User: The target is a DEAD/DEAH box helicase from Actinomycetes, possibly just one domain of it: MVLAAADPANAYGAALPWPEPPEGAGHKPGRKAGSLVVLVDGDLTLYMERGGKTLLAWPTDPEDPSLRAAAEALANAARAGALGTVTVERTNGVSALTSPLGRALESAGFNATPRGLRLRA

The starting binder is a nanobody, numbered sequentially along its chain: EVQLVESGGGLVQPGGSLRLSCAASGSISRFIFIAWYRQAPGKGRELVAGISYYGGTEYADSVKGRFTISRDNAKNTLYLQMNSLRPEDTAVYYCAFQDEGPGGSETITYWGQGTLVTVSS

Predicted complex (target, then binder):
Amino acid sequence: MVLAAADPANAYGAALPWPEPPEGAGHKPGRKAGSLVVLVDGDLTLYMERGGKTLLAWPTDPEDPSLRAAAEALANAARAGALGTVTVERTNGVSALTSPLGRALESAGFNATPRGLRLRA
Amino acid sequence: EVQLVESGGGLVQPGGSLRLSCAASGSISRFIFIAWYRQAPGKGRELVAGISYYGGTEYADSVKGRFTISRDNAKNTLYLQMNSLRPEDTAVYYCAFQDEGPGGSETITYWGQGTLVTVSS
């Protein structure tokens, strides 16, 4: 489920505290305009900064089913035109191309570019 | 640090084929993005084709369906099979290997010296 970070249906940063940012991330989640969350079974899985370039991903195992589910949710939102053209450049402070989320995004239909992973609507 | 040596360029008639090779001095499987670029006279350098860390491929629209990028990790070699060549494919072709910089904050790109491809009758 992809929601605005400030959406009332997102409890994180309101009724629930934000989980600690993944190590090395260099930024923290917040209920900011233009930011998104991806919830899988109610659990915060991804946080996307405005613009779609910088993500936090809490699962770190490339085989984690929640990463796959979150990547598919992002791909579906992008195909439906809800996100526009998205290029994911950094995940947890490193290149998306080598990250566990990056593997899941490629499997969900994102294309690799020298800047990162891109899907067009 | 890696050294890259391109080979396989030459003169070919329109409709012809060439296979470019890029021999690396070390393992190529660790790079975040490995690619062929080209630069025609008077133009900027452009991405032709690339392979991501996880093996996903990307092609410029102008070469899609005609060019195939591949790699042989055992031989530390990147290839570009170019079919149905056109005069507008005339350029110096460079291989480029992109790595994560120290601390993950920037990328470092290693370039070969280039191999000339001329498509002319």

Where do they meet?

Advisor: The target's site includes helical residues Leu97, Thr98, Arg103 and Glu106, a strand from Asn111 to Thr113, and loop residues Arg90, Ser95, Ser99 and Pro114. All structures and outcomes here are computed predictions, not measurements. Each mutant is compared with the baseline, the best design so far.

User: The binder's Tyr54, in CDR2, lies against the target's Leu97, Thr98, Ser99 and Arg103, and hydrogen-bonds to the backbone of Thr98 and Ser99. What does Y54E do?

Advisor: It is strongly disfavored by the calculation, and no reliable pose emerges. Glutamate could in principle pair with Arg103, but that apparently cannot replace the ring's packing and hydrogen bonds.

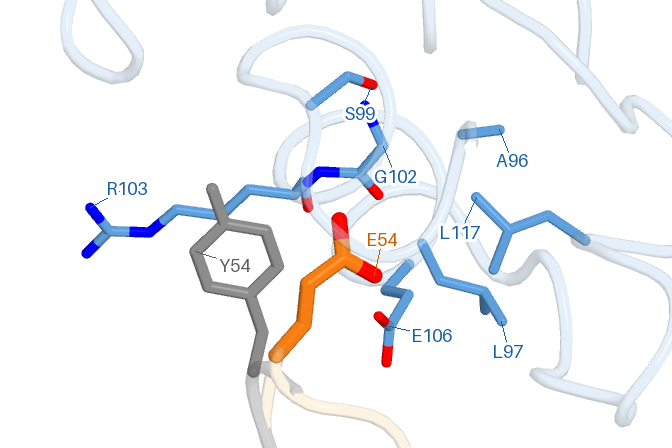
Y54E laid onto the baseline's pose, with the old side chain gray, the new one orange, and target residues, including Leu97, Ser99 and Arg103, blue. Dashes in these pictures mark polar contacts in a single prediction; the discussion ignores those that don't recur across predictions.

User: And Y54V, a nonpolar replacement for the same tyrosine?

Advisor: The calculation strongly disfavors it too, and cannot place the binder with confidence. Valine is short and has no hydroxyl, so it probably leaves most of tyrosine's contacts unmade.

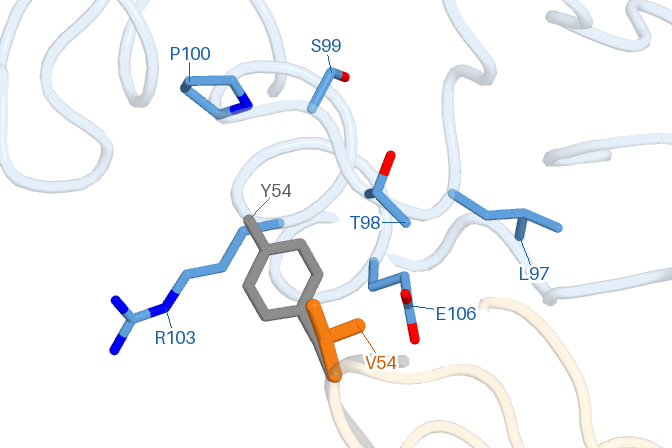
Y54V laid onto the baseline's pose, near the target's Thr98, Ser99 and Arg103.

User: In CDR1, the binder's Phe33 rests on the target's Ala112, Thr113 and Pro114. What about F33Y?

Advisor: This change is favored, and the mutant becomes the baseline. Tyr33 keeps those contacts, reaches the target's Leu97 and hydrogen-bonds to the backbone of Ala112. The added hydroxyl likely finds a polar partner at the strand without disturbing the ring's fit.

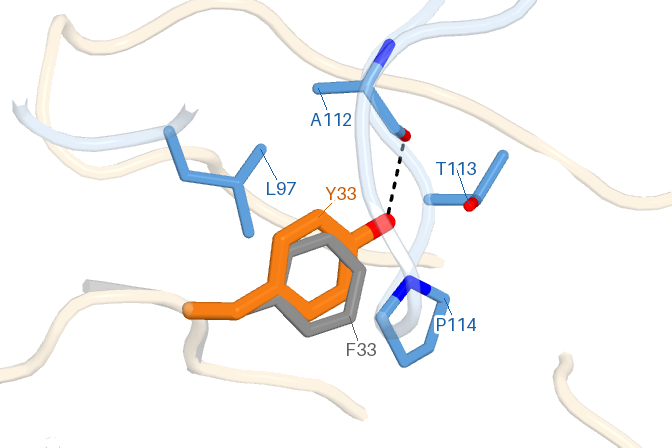
F33Y with the target's Leu97, Ala112, Thr113 and Pro114.

User: What if Y33W replaces that tyrosine, now spanning the target's Leu97 and the Ala112 to Pro114 stretch?

Advisor: Tryptophan is heavily disfavored, with no dependable pose. Its double ring may be too bulky for a space that accepts phenylalanine and tyrosine.

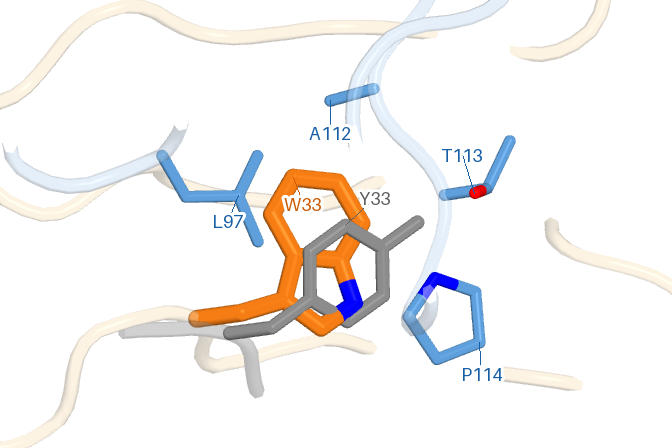
Y33W beside the target's Leu97, Ala112, Thr113 and Pro114.

User: The binder's Tyr53, in CDR2, leans on the target's Thr98. How does Y53F fare?

Advisor: The calculation has no real preference, so Tyr53 stays. Phenylalanine keeps the Thr98 contact, suggesting the hydroxyl is dispensable here. Elsewhere, the binder's Glu100 gains a hydrogen bond to the target's Ser95 backbone, with no evident benefit.

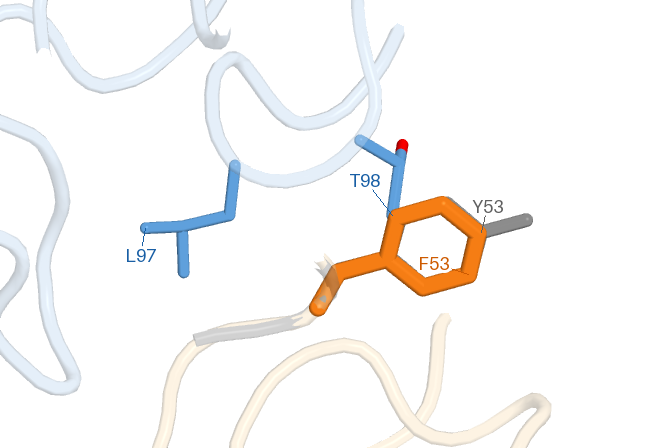
Y53F with the target's Leu97 and Thr98.

User: And Y53I, at that same contact with Thr98?

Advisor: That is strongly disfavored. Ile53 loses Thr98 and only grazes the target's Leu97. The binder's Ile32 picks up Leu97, while its Glu100 loses a salt bridge to the target's Arg90. A flat ring seems to cover Thr98 in a way a branched chain cannot.

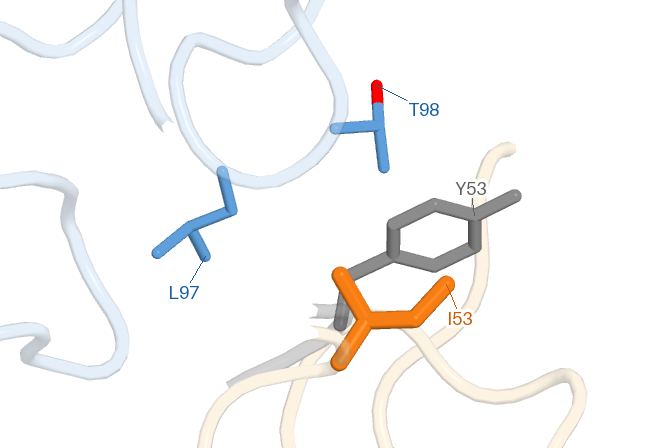
Y53I near the target's Leu97 and Thr98.

User: The binder's Ile32, in CDR1, also touches the target's Thr98. What happens with I32F?

Advisor: The calculation disfavors it by a wide margin, even though Phe32 contacts the target's Ser95, Leu97 and Thr98. The contacts alone do not explain this, but the larger side chain may crowd the interface.

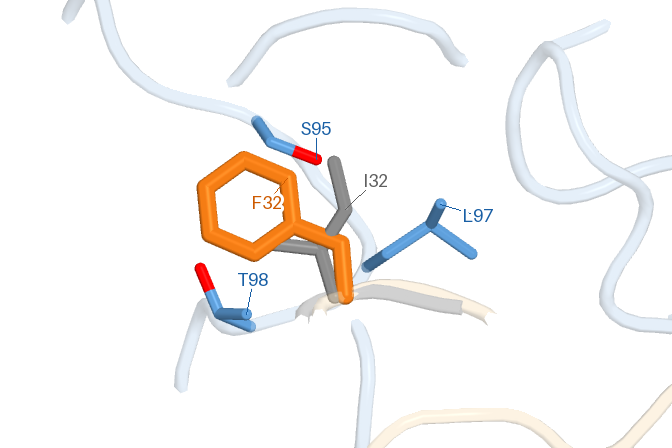
I32F with the target's Ser95, Leu97 and Thr98.

User: In this baseline, Tyr54 contacts the target's Thr98, Ser99 and Arg103 and keeps both backbone hydrogen bonds. What about Y54I?

Advisor: It is sharply disfavored, and the pose becomes uncertain. Isoleucine offers more nonpolar surface than valine, but presumably still lacks the necessary reach, flat shape or hydroxyl.

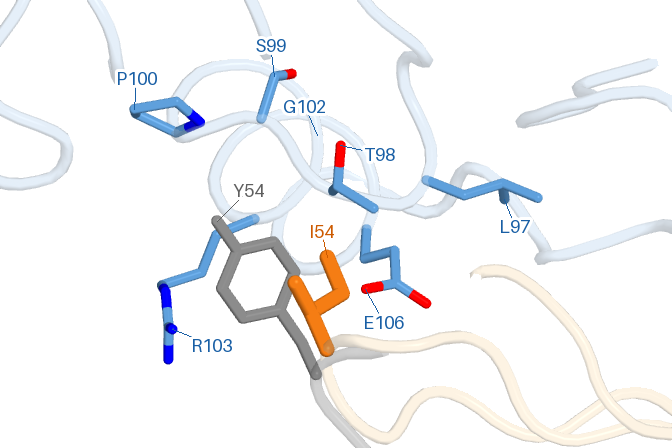
Y54I near the target's Thr98, Ser99, Arg103 and Glu106.

User: In CDR3, the binder's Glu100 forms a salt bridge with the target's Arg90. What does E100A do?

Advisor: It is neither favored nor disfavored, and the baseline stands. Ala100 makes no consistent contact with the target, so the salt bridge appears to contribute little, perhaps because water competes for both charges.

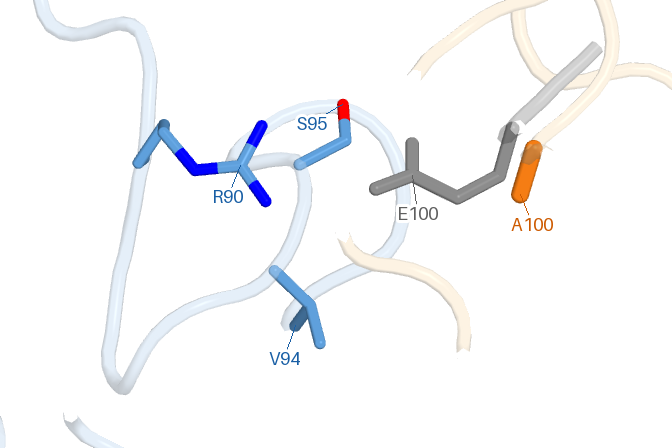
E100A near the target's Arg90, Val94 and Ser95.

User: What about Y54P, replacing the tyrosine that bonds to the backbone of the target's Thr98 and Ser99?

Advisor: Proline is strongly disfavored and yields no trustworthy pose. Like the other replacements, it removes the aromatic ring and hydroxyl, and it may also distort CDR2.

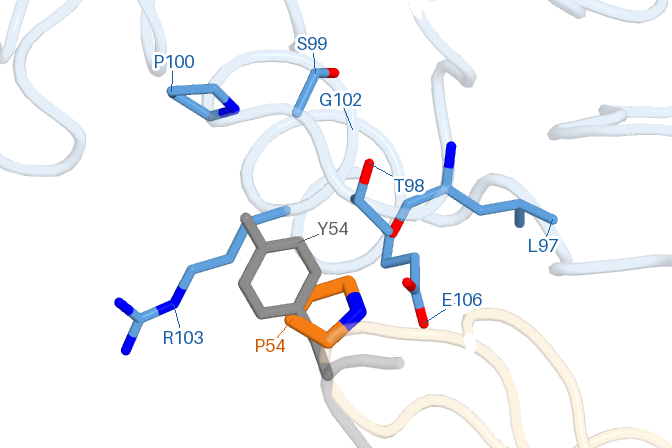
Y54P laid onto the baseline's pose, near the target's Thr98, Ser99 and Arg103.

User: E100R reverses the binder's charge opposite the target's Arg90. How does that come out?

Advisor: About even, so Glu100 remains. Arg100 instead lies against the target's Thr98 and hydrogen-bonds to it. The binder's Ser105 takes over from Gly104 in bonding to Arg90 through its backbone, Ile32 gains the target's Leu97, and Gln98 stops packing against the target's Pro114. CDR3 seems able to rearrange around either charge.

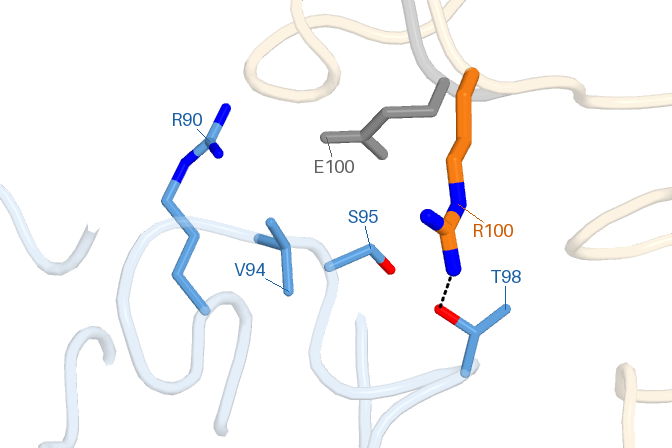
E100R with the target's Arg90, Ser95 and Thr98.

User: Tyr33 covers the target's Leu97 and Ala112 to Pro114, with its bond to the Ala112 backbone. What does Y33M do?

Advisor: The calculation strongly disfavors it and settles on no clear pose. Methionine is nonpolar but flexible, and probably cannot match the rigid face that phenylalanine and tyrosine share.

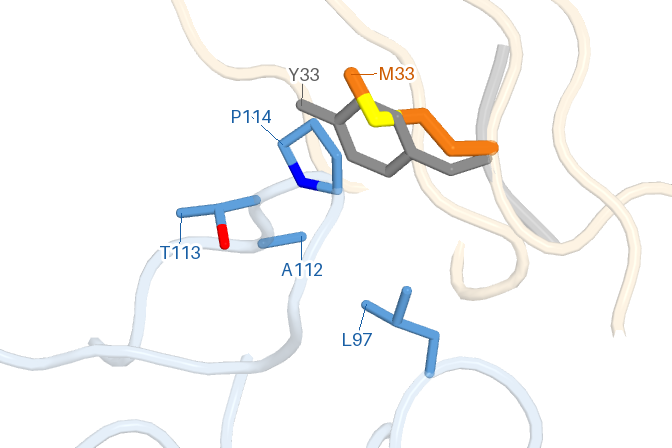
Y33M laid onto the baseline's pose, beside the target's Leu97, Ala112, Thr113 and Pro114.

User: The binder's Glu58, in CDR2, sits against the target's Asn111. What about E58F?

Advisor: The result is essentially unchanged, and the mutant is not kept. Phe58 only brushes the target's Asn111 and Ala112, so the ring seems to find no snug fit. The binder's Glu100 again bonds to the target's Ser95 backbone.

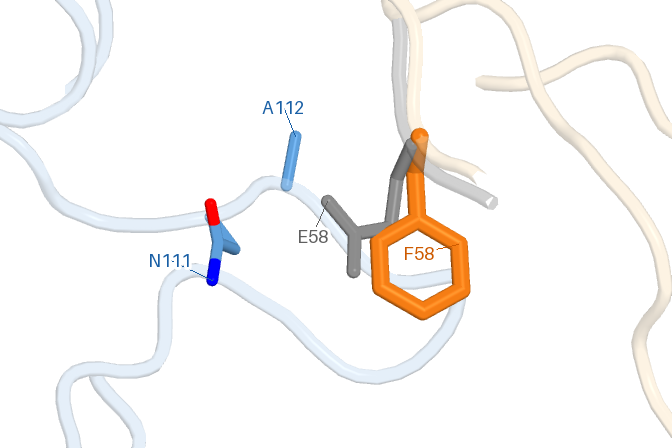
E58F with the target's Asn111 and Ala112.

User: The binder's Ser105, in CDR3, just skims the target's Arg90. And S105H?

Advisor: The calculation is indifferent, so serine stays. His105 makes equally little contact with Arg90, and the bond from Glu100 to the target's Ser95 appears once more. This side chain is probably too peripheral to matter much.

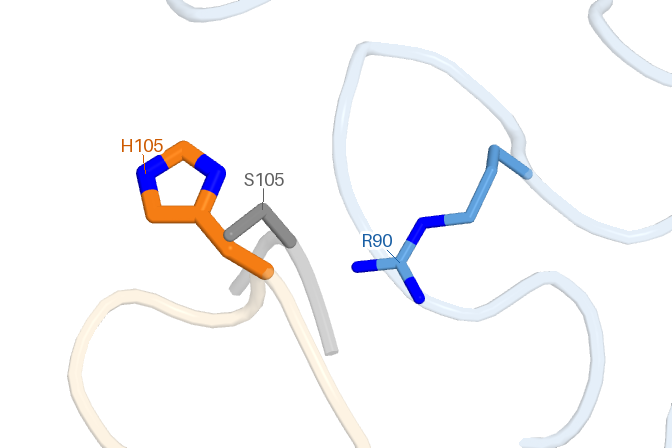
S105H near the target's Arg90.

User: In CDR2, the binder's Gly56 has only a faint contact with the target's Glu106. How does G56H fare?

Advisor: It is disfavored. His56 packs against Glu106 and hydrogen-bonds to it, and the binder's Ile32 gains the target's Leu97, so the contacts do not account for the loss. The loop may need a backbone shape that glycine adopts more easily.

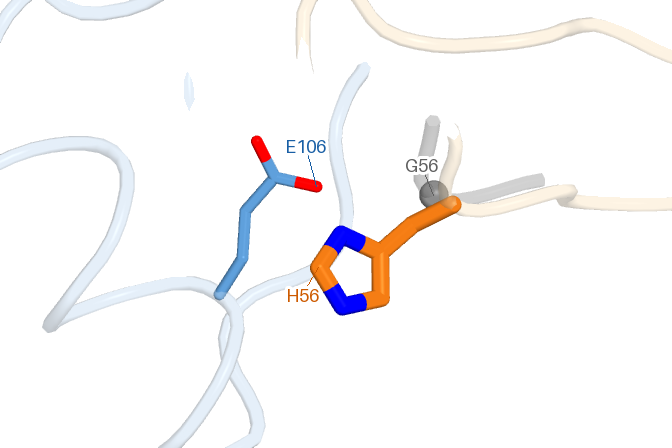
G56H with the target's Glu106.

User: Back at Glu58, next to the target's Asn111, what does E58L do?

Advisor: Leucine is favored by the calculation and joins Tyr33 in the baseline. Leu58 packs against the target's Thr113, whose methyl group may suit it. Since phenylalanine also removes the charge without helping, shape likely matters. Glu100 bonds to the target's Ser95 backbone too, but that also occurs in neutral mutants.

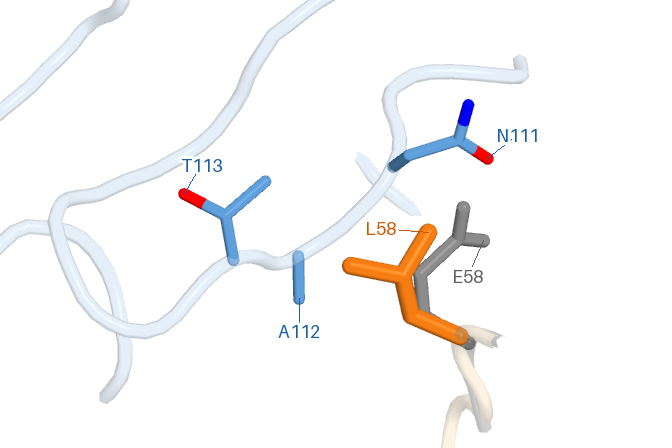
E58L with the target's Asn111, Ala112 and Thr113.

User: What about I32S, where the binder's isoleucine touches the target's Thr98?

Advisor: The calculation favors it, and it is carried forward. Ser32 contacts the target's Leu97 instead, while the binder's Glu100 trades its hydrogen bond to the target's Ser95 for packing against it. Given the phenylalanine result, a smaller side chain plausibly lets CDR1 sit more comfortably.

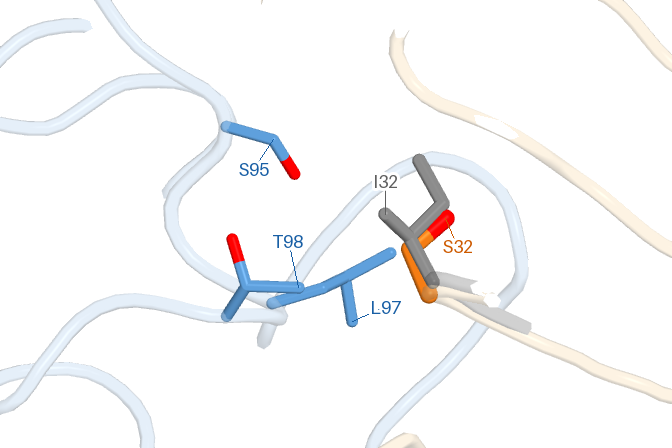
I32S with the target's Ser95, Leu97 and Thr98.

User: Next door, Tyr33 still contacts the target's Leu97 and Ala112 to Pro114, and bonds to Ala112. What does Y33G do?

Advisor: It is heavily disfavored, leaving no convincing pose. Glycine removes the whole side chain, probably opening a gap where the ring bridges helix and strand.

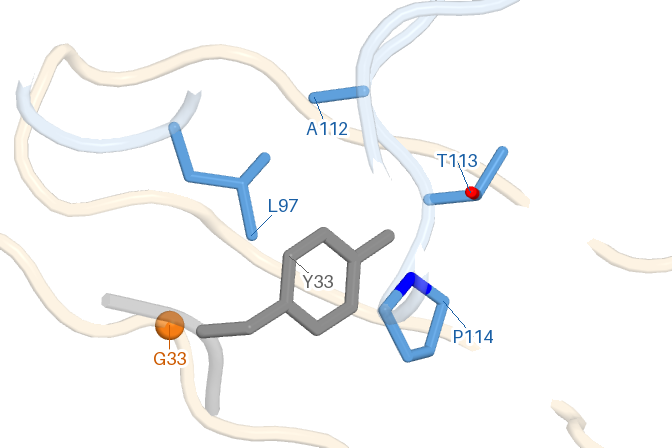
Y33G laid onto the baseline's pose, near the target's Leu97, Ala112, Thr113 and Pro114.

User: Which design comes out best overall?

Advisor: I32S+F33Y+E58L, which the calculation strongly favors over the start and models with a confident interface. Its sequence is: EVQLVESGGGLVQPGGSLRLSCAASGSISRFSYIAWYRQAPGKGRELVAGISYYGGTLYADSVKGRFTISRDNAKNTLYLQMNSLRPEDTAVYYCAFQDEGPGGSETITYWGQGTLVTVSS

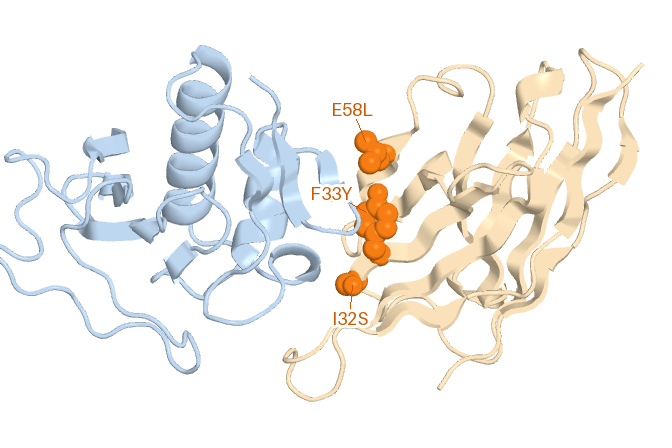
The final complex, with the target pale blue, the binder pale orange and the side chains that differ from the start as orange spheres.

User: So what does this target want from a binder?

Advisor: The predictions favor three aromatic residues on the binder. Tyr33 bridges the target's Leu97 and Ala112 to Pro114, and its bond to the Ala112 backbone likely gives it the edge over phenylalanine. Tyr54 covers the target's Thr98, Ser99, Gly102 and Arg103 and bonds to the helix-end backbone; every replacement tried loses the pose, though none is aromatic. Position 53 takes either tyrosine or phenylalanine against Thr98.

Around them, the calculation prefers a small serine at binder position 32, leucine at 58 against the target's Thr113, and glycine over histidine at 56. Binder positions 100 and 105 tolerate the changes tried. The binder's Leu47 and Gln98 contact the target's Pro114, Ser52 bonds to its Glu106 and Gly104 to its Arg90, but their importance is untested.

For predicted binding, avoid nonaromatic residues at 33, 53 and 54, tryptophan at 33 and extra bulk at 32. Added contacts alone are no sign of a better design.